Engineer: A phenylalanine on a target loop, close to a pair of aspartates, marks this site on a cystatin domain of rat kininogen-1.

The target sequence: CNDESLFQAVDTALKKYNAGLKSGNQFVLYQVTEGTKKDGSKTFYSFKYQIKEGNCSVQSGFAWQDCDFKDAEEAATGECTATLEKRRNNKFSIATQICNITPGK

The starting nanobody: QVQLQESGGGLVQAGGSLRLSCAASGYSFSTYAMAWYRQAPGKEREFVAAIDSEGNTLYADSVKGRFTISRDNAKNTVYLQMNSLKPEDTAVYYCAARRREGFILKRYWGQGTQVTVSS

Here is the predicted structure of the unmutated complex.
């Protein structure tokens, strides 16, 4: 996979996940564990990524890239699997995304 | 290479004010958030304030209403205005930045500047 396109797909997925949160803090990317690209009549990126709760509220206006991780024992963590379609102009639309969150203490 | 240099620390009496500055070089300052952290002796480094590229701010509860973070993108400098200082604000204050390197958002730290608040 092209590392930049995969990162942009992951960024799109995480931004969409955070935009759906009603309250609390944004989640921040911890690492991408798997990623593949499938070319055909449409181009898809499928990946797994890990997230951790950050220190900025969903209402702060901050992008997730600008938030720090919350303290490790208190931070919620998540495991996400997503597939996104690459669109024109290096944009992505989400075909599927599932995140499983483990609450912090 | 990212380089951050803090200045403006010193000794001040309780109730006083200081303004810290952090000059940045070696990256695209205007596109990244900047933050201040502090570390008192025997304690872990703690978050103080952050400002993003659009000017949104975030403060630790312990400093809200007393500290103000701001940035001057033309000078590649972030500021922390500290008012109504208390002895518990005594710490080394660090400027911090994040920069994307591949899939990693690496944190960069300055050398720190000492702030001492006497009663």
């Amino acid at each position: 996979c092209n590392d930049e396109s995969l990162f942009q797909a992951v960024d799109t997925a995480l931004k969409k996940y955070n935009a759906g949160l009603k309250s609390g803090n944004q989640f921040v990317l911890y690492q991408v564990t798997e990623g593949t690209k499938k070319d055909g009549s449409k181009t898809f990126y499928s990946f797994k990524y890990q997230i951790k709760e950050g220190n900025c509220s969903v209402q702060s206006g901050f992008a997730w890239q600008d938030c720090d991780f919350k303290d490790a024992e208190e931070a919620a963590t998540g495991e996400c699997t997503a597939t996104l379609e690459k669109r024109r102009n290096n944009k992505f639309s989400i075909a599927t995304q599932i995140c499983n969150i483990t609450p912090g203490k | 290479q990212v380089q951050l240099q803090e200045s403006g620390g010193g000794l001040v009496q309780a109730g006083g004010s200081l303004r810290l500055s952090c000059a940045a070089s070696g990256y695209s300052f205007s596109t990244y958030a900047m933050a201040w952290y502090r570390q008192a002796p025997g304690k872990e480094r703690e978050f103080v304030a952050a400002i993003d590229s659009e000017g949104n701010t975030l403060y630790a509860d312990s400093v809200k209403g007393r500290f103000t973070i701001s940035r001057d993108n033309a000078k590649n400098t972030v500021y922390l205005q500290m008012n109504s200082l208390k002895p518990e604000d005594t710490a080394v204050y660090y400027c911090a930045a994040r920069r994307r390197e591949g899939f990693i958002l690496k944190r960069y730290w300055g050398q720190g500047t000492q702030v001492t608040v006497s009663s």

How do they meet?

Analyst: All structures and binding outcomes here are predictions, with no affinity measurements behind them. Numbering is sequential along each chain, not an antibody scheme. The binder's CDR2 covers that residue, target Phe62, while CDR3 reaches target Asp68 and a hydrophobic patch around Phe7.

Engineer: What does L58I in CDR2 do?

Analyst: It is predicted to improve binding and joins the running best. Both side chains rest against target Asn55, Cys56 and Phe62, so the contacts don't explain the gain.

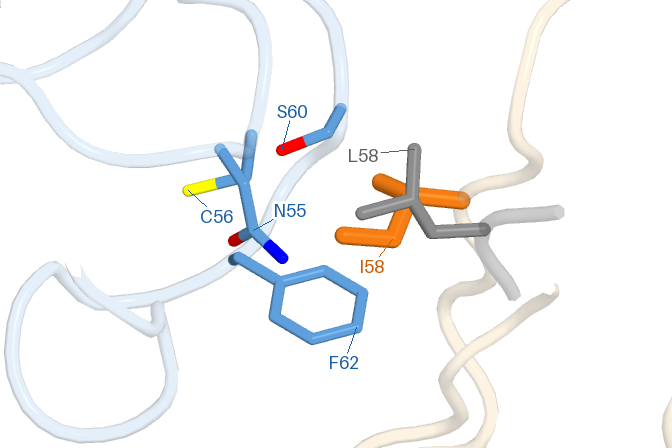
L58I beside target Asn55, Cys56 and Phe62, with the old side chain gray, the new one orange and target residues blue. Here and below, any dashes link polar atoms that lie close in one sampled model; the description keeps to bonds found in a majority of the models.

Engineer: And S53T with F103L?

Analyst: Predicted binding is about level, so neither is kept. Binder Thr53 only grazes target Asp66. In CDR3, the smaller leucine retains target Phe7 and Val32 but loses Leu6 and Leu29.

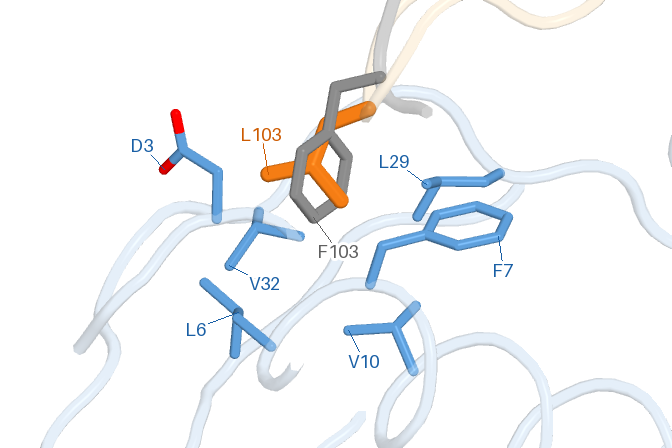
F103L among target Leu6, Phe7, Leu29 and Val32.

Engineer: What about D52Y, T57F and R100H?

Analyst: They are predicted to impair binding greatly, leaving no reliable pose. Binder Asp52 lay against target Phe62, which binder Thr57 brushed, while binder Arg100 met target Phe7, Trp64 and Gln65. The new rings may crowd CDR2, but no substitution is isolated.

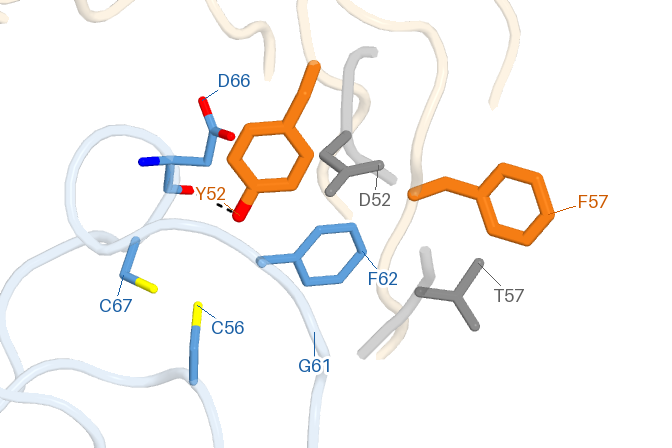
D52Y and T57F near target Phe62 and Asp66.

Engineer: How does N56R fare?

Analyst: It leaves predicted binding essentially unchanged and is set aside. Like asparagine, arginine hydrogen-bonds to the target's Gly61 backbone and lies against Gly61 and Phe62.

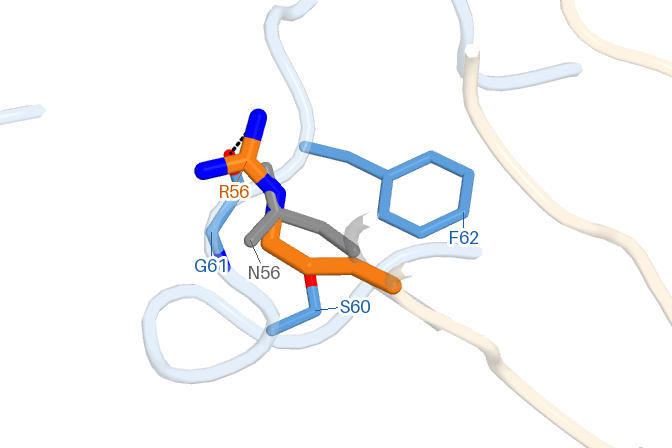
N56R beside target Gly61 and Phe62.

Engineer: Suppose D52N, R98L and R107V come together?

Analyst: This step is predicted to impair binding severely, and the nanobody's placement becomes uncertain. Binder Arg98 and Arg107 both formed salt bridges with target Asp68. Removing both plausibly leaves that charge without a partner, though D52N's share is unknown.

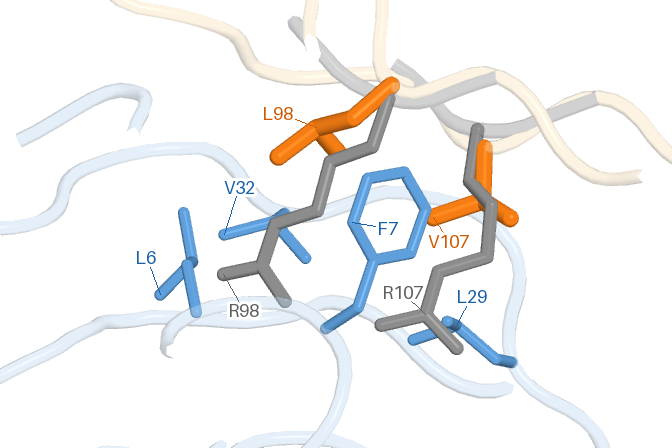
R98L and R107V, with the old binder laid onto the new pose, and target Leu6, Phe7, Leu29 and Val32.

Engineer: And A33Q, R98H and G102I?

Analyst: These are predicted to impair binding heavily, with no trustworthy pose. Binder Ala33 touched target Asp66, and binder Gly102 skimmed target Phe7. Short, mostly neutral histidine may fail to replace Arg98's salt bridge, or the added bulk elsewhere may interfere.

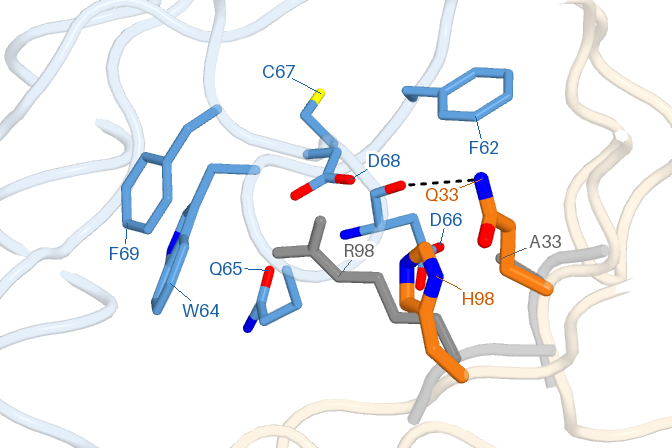
R98H and A33Q near target Asp66 and Asp68.

Engineer: What follows from D52I, I58N and F103M?

Analyst: The combination is predicted to impair binding sharply. It alters both the binder's cover over target Phe62 and its contact with the Phe7 patch. Without a dependable pose, the cause stays open.

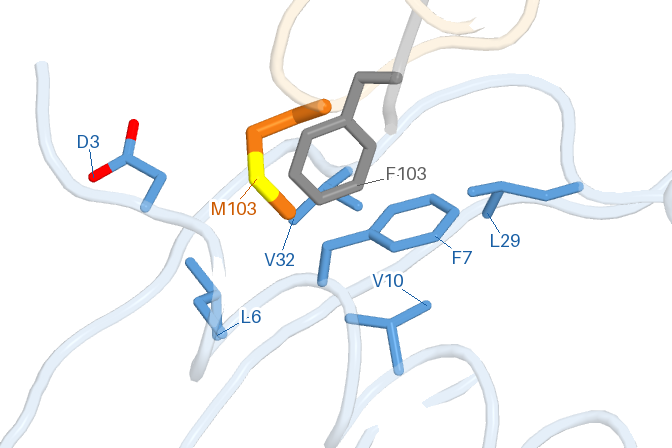
F103M among target Leu6, Phe7 and Val32.

Engineer: What does N56F do?

Analyst: Alone, it is predicted to impair binding greatly, and no clear pose emerges. Asparagine and arginine both suit the target's Gly61 loop, suggesting that this stretch of backbone prefers a polar neighbor.

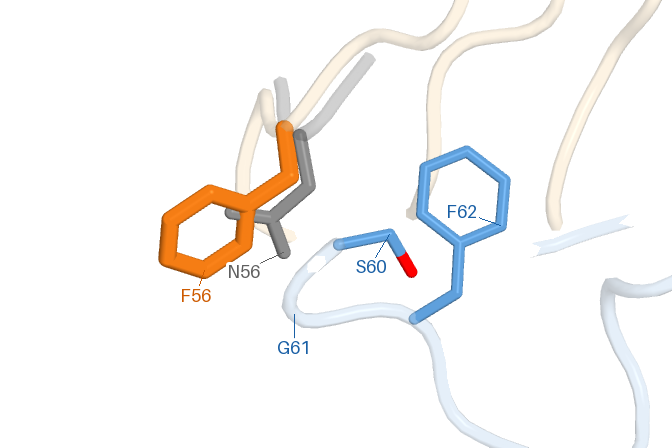
N56F beside target Ser60, Gly61 and Phe62.

Engineer: And R98Y?

Analyst: It is predicted to impair binding severely, leaving the complex unresolved. Binder Arg98 bridged to target Asp68 and hydrogen-bonded to the backbone of Gln65 and Cys67. Tyrosine removes that positive charge with nothing added to compensate, a likely cause.

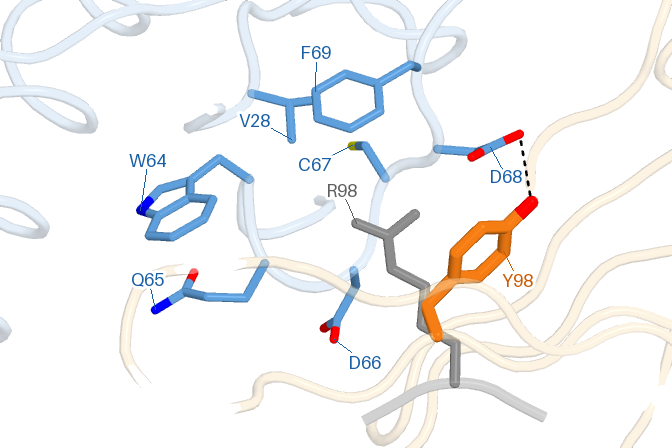
R98Y near target Gln65, Cys67 and Asp68.

Engineer: How about D52N with N56R?

Analyst: The pair is predicted to impair binding, with some doubt. Binder Asn52 removes a like charge near target Asp66 and touches it, but binder Arg56 lacks the hydrogen bond to target Gly61, and binder Ile58 loses target Cys56. These mixed changes give no clear explanation.

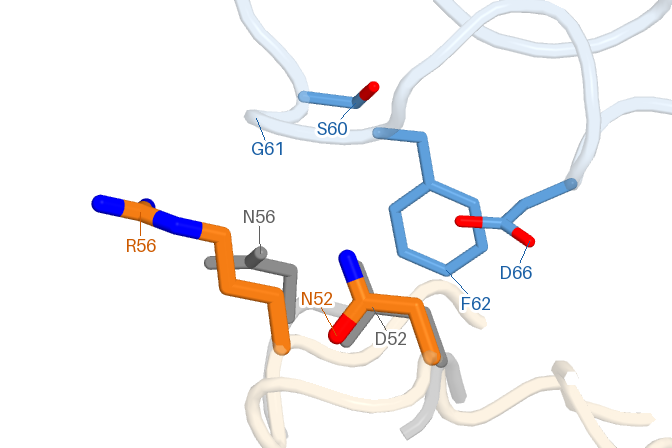
N56R and D52N near target Gly61, Phe62 and Asp66.

Engineer: And A50M with D52I?

Analyst: Together they are predicted to impair binding. Both binder positions trade target Phe62 for Asp66, and binder Asn56 loses its hold on target Gly61. Nonpolar side chains against a carboxylate seem a poor exchange for covering an aromatic ring.

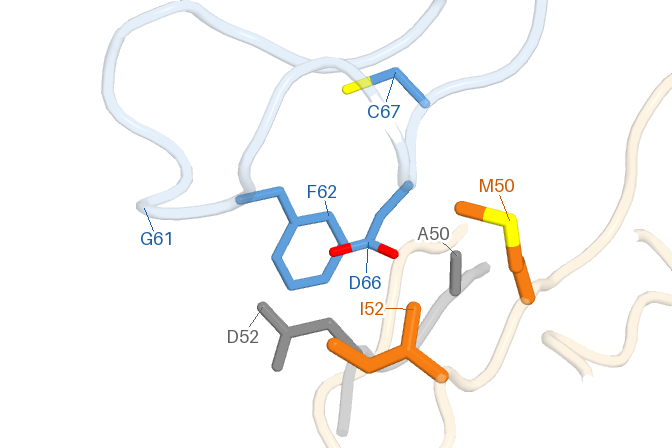
D52I and A50M near target Phe62 and Asp66.

Engineer: What happens with A33Y in CDR1?

Analyst: This substitution is predicted to impair binding heavily, with no credible pose. Alanine sat against target Asp66, where there is probably too little room for a ring.

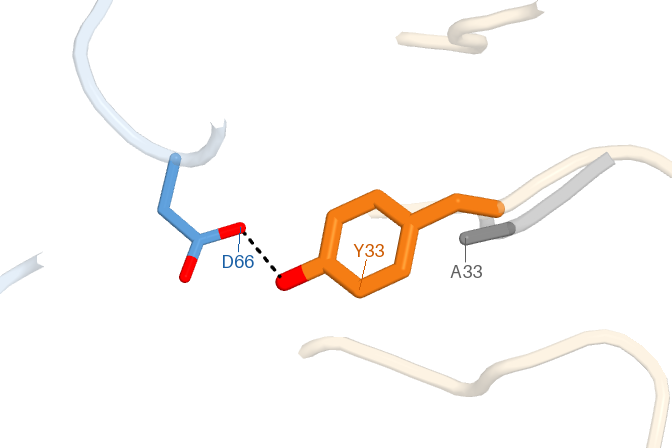
A33Y and target Asp66, with the old binder laid onto the new pose.

Engineer: And A33T, R98Y and R100W?

Analyst: They are predicted to impair binding greatly, and the pose is uncertain. R98Y already did severe harm alone, so this says little about the other substitutions.

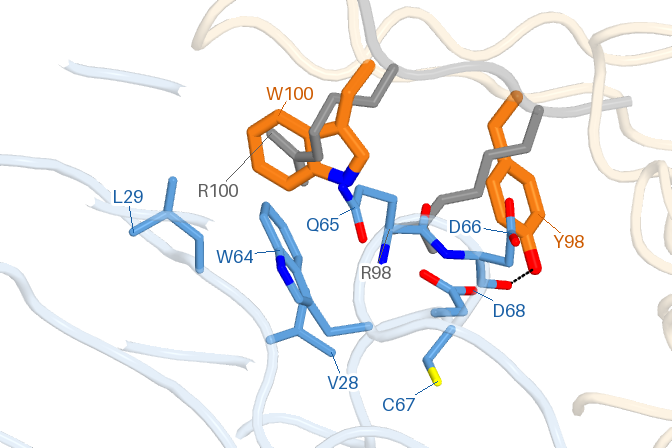
R98Y and R100W near target Trp64, Gln65 and Asp68.

Engineer: How does N56I fare?

Analyst: It is predicted to impair binding sharply, with no dependable pose. Like phenylalanine, isoleucine puts a wholly nonpolar side chain where asparagine bonded to target Gly61, again suggesting a preference for polarity. The running best still carries only L58I.

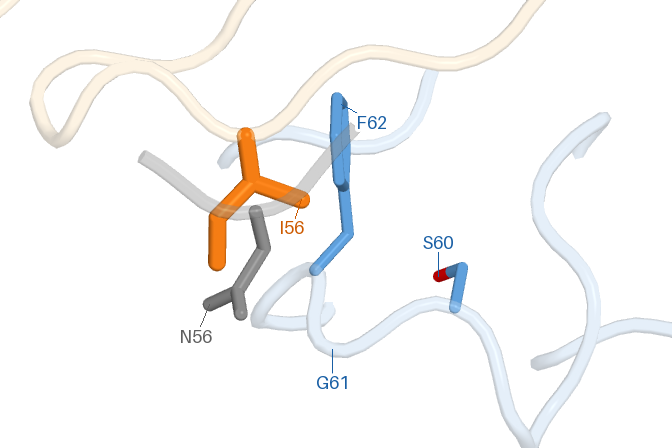
N56I beside target Ser60, Gly61 and Phe62.

Engineer: What about D52N, R98L and L105R?

Analyst: This step is predicted to improve binding, and all three carry forward. Binder Leu105 had no steady contact, whereas Arg105 takes over Arg98's hydrogen bonds to the target's Gln65 and Cys67 backbone. Binder Leu98 rests on target Asp66, and binder Asn52 bonds to the target's Gly61 backbone. D52N and R98L fared badly alongside R107V, so losing Arg98 appears tolerable when a new arginine serves this acidic stretch.

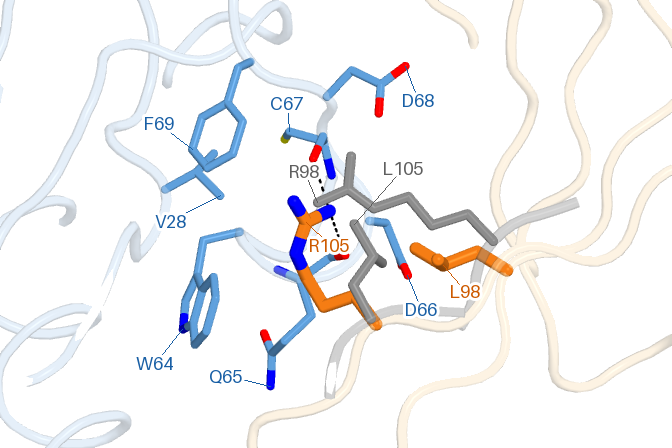
R98L and L105R near target Gln65, Asp66, Cys67 and Asp68.

Engineer: And R100W by itself?

Analyst: It is predicted to improve binding and enters the running best. Binder Arg100 touched target Gln65 and formed a salt bridge with Asp66. Tryptophan gives up that bridge but lies against target Phe7, Leu29, Trp64 and Gln65 and hydrogen-bonds to the Gln65 backbone. Its broad ring probably suits this largely hydrophobic surface. Meanwhile, binder Arg105 exchanges its backbone bonds for a salt bridge with target Asp68 and contact with Phe69.

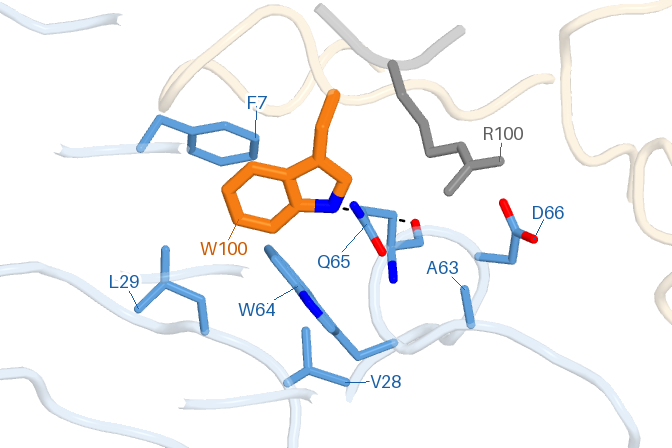
R100W among target Phe7, Leu29, Trp64 and Gln65.

Engineer: What do N52A and F103M do?

Analyst: Predicted binding holds about steady, and neither is kept. Binder Ala52 still touches target Phe62 and Asp66 but loses the Gly61 bond, while binder Ser53 gains hydrogen bonds to target Asp66. Flexible methionine covers most of the patch that binder Phe103 did, losing target Leu29 and adding Asn2.

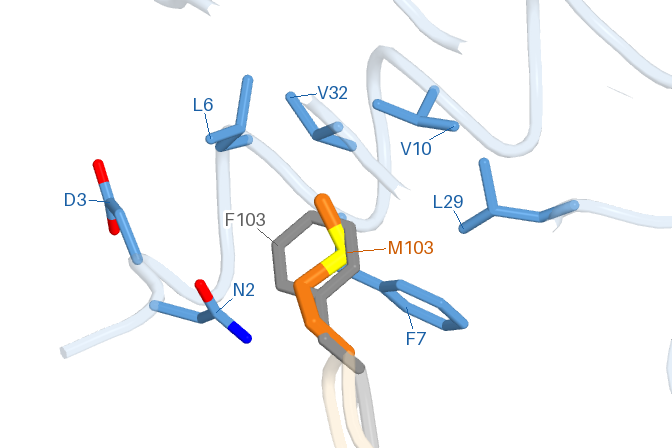
F103M among target Asn2, Leu6, Phe7, Val10 and Val32.

Engineer: And N56R with R107L?

Analyst: The pair is predicted to improve binding, and both are kept. Binder Arg56 stays against target Gly61 and Phe62 without asparagine's hydrogen bond. Binder Leu107 gives up the salt bridge to target Asp68 and makes no lasting contact, though binder Arg105 still pairs with that charge. The contacts don't account for the gain.

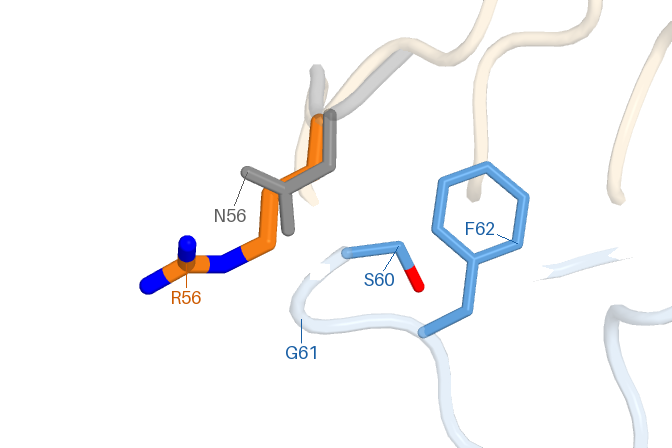
N56R beside target Ser60, Gly61 and Phe62.

Engineer: Which design ranks highest overall?

Analyst: The one carrying D52N, N56R, L58I, R98L, R100W, L105R and R107L, which is predicted to bind far better than the start, with a confidently modelled interface.

Its sequence: QVQLQESGGGLVQAGGSLRLSCAASGYSFSTYAMAWYRQAPGKEREFVAAINSEGRTIYADSVKGRFTISRDNAKNTVYLQMNSLKPEDTAVYYCAALRWEGFIRKLYWGQGTQVTVSS

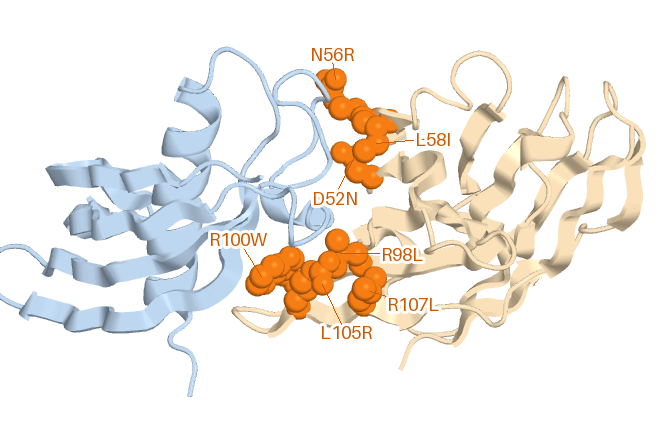
The whole final complex, with the target pale blue, the binder pale orange and side chains that differ from the start as orange spheres.

Engineer: What does this target want from a binder?

Analyst: The predictions favor covering target Phe62 with binder Ala50, a compact residue at 52, asparagine or arginine at 56, and isoleucine at 58. They favor an arginine paired with target Asp68, supplied by binder Arg105 in the best design, alongside a hydrogen bond from binder Tyr37. Large hydrophobic side chains suit the rest: binder Trp100 against target Leu29 and Trp64, and binder Phe103 on the Phe7 patch, where leucine and methionine also seem tolerated. The predictions disfavor bulk at binder position 33, nonpolar residues at 56, larger hydrophobic residues at 50 and 52 together, and removing Arg98 without adding an arginine nearby.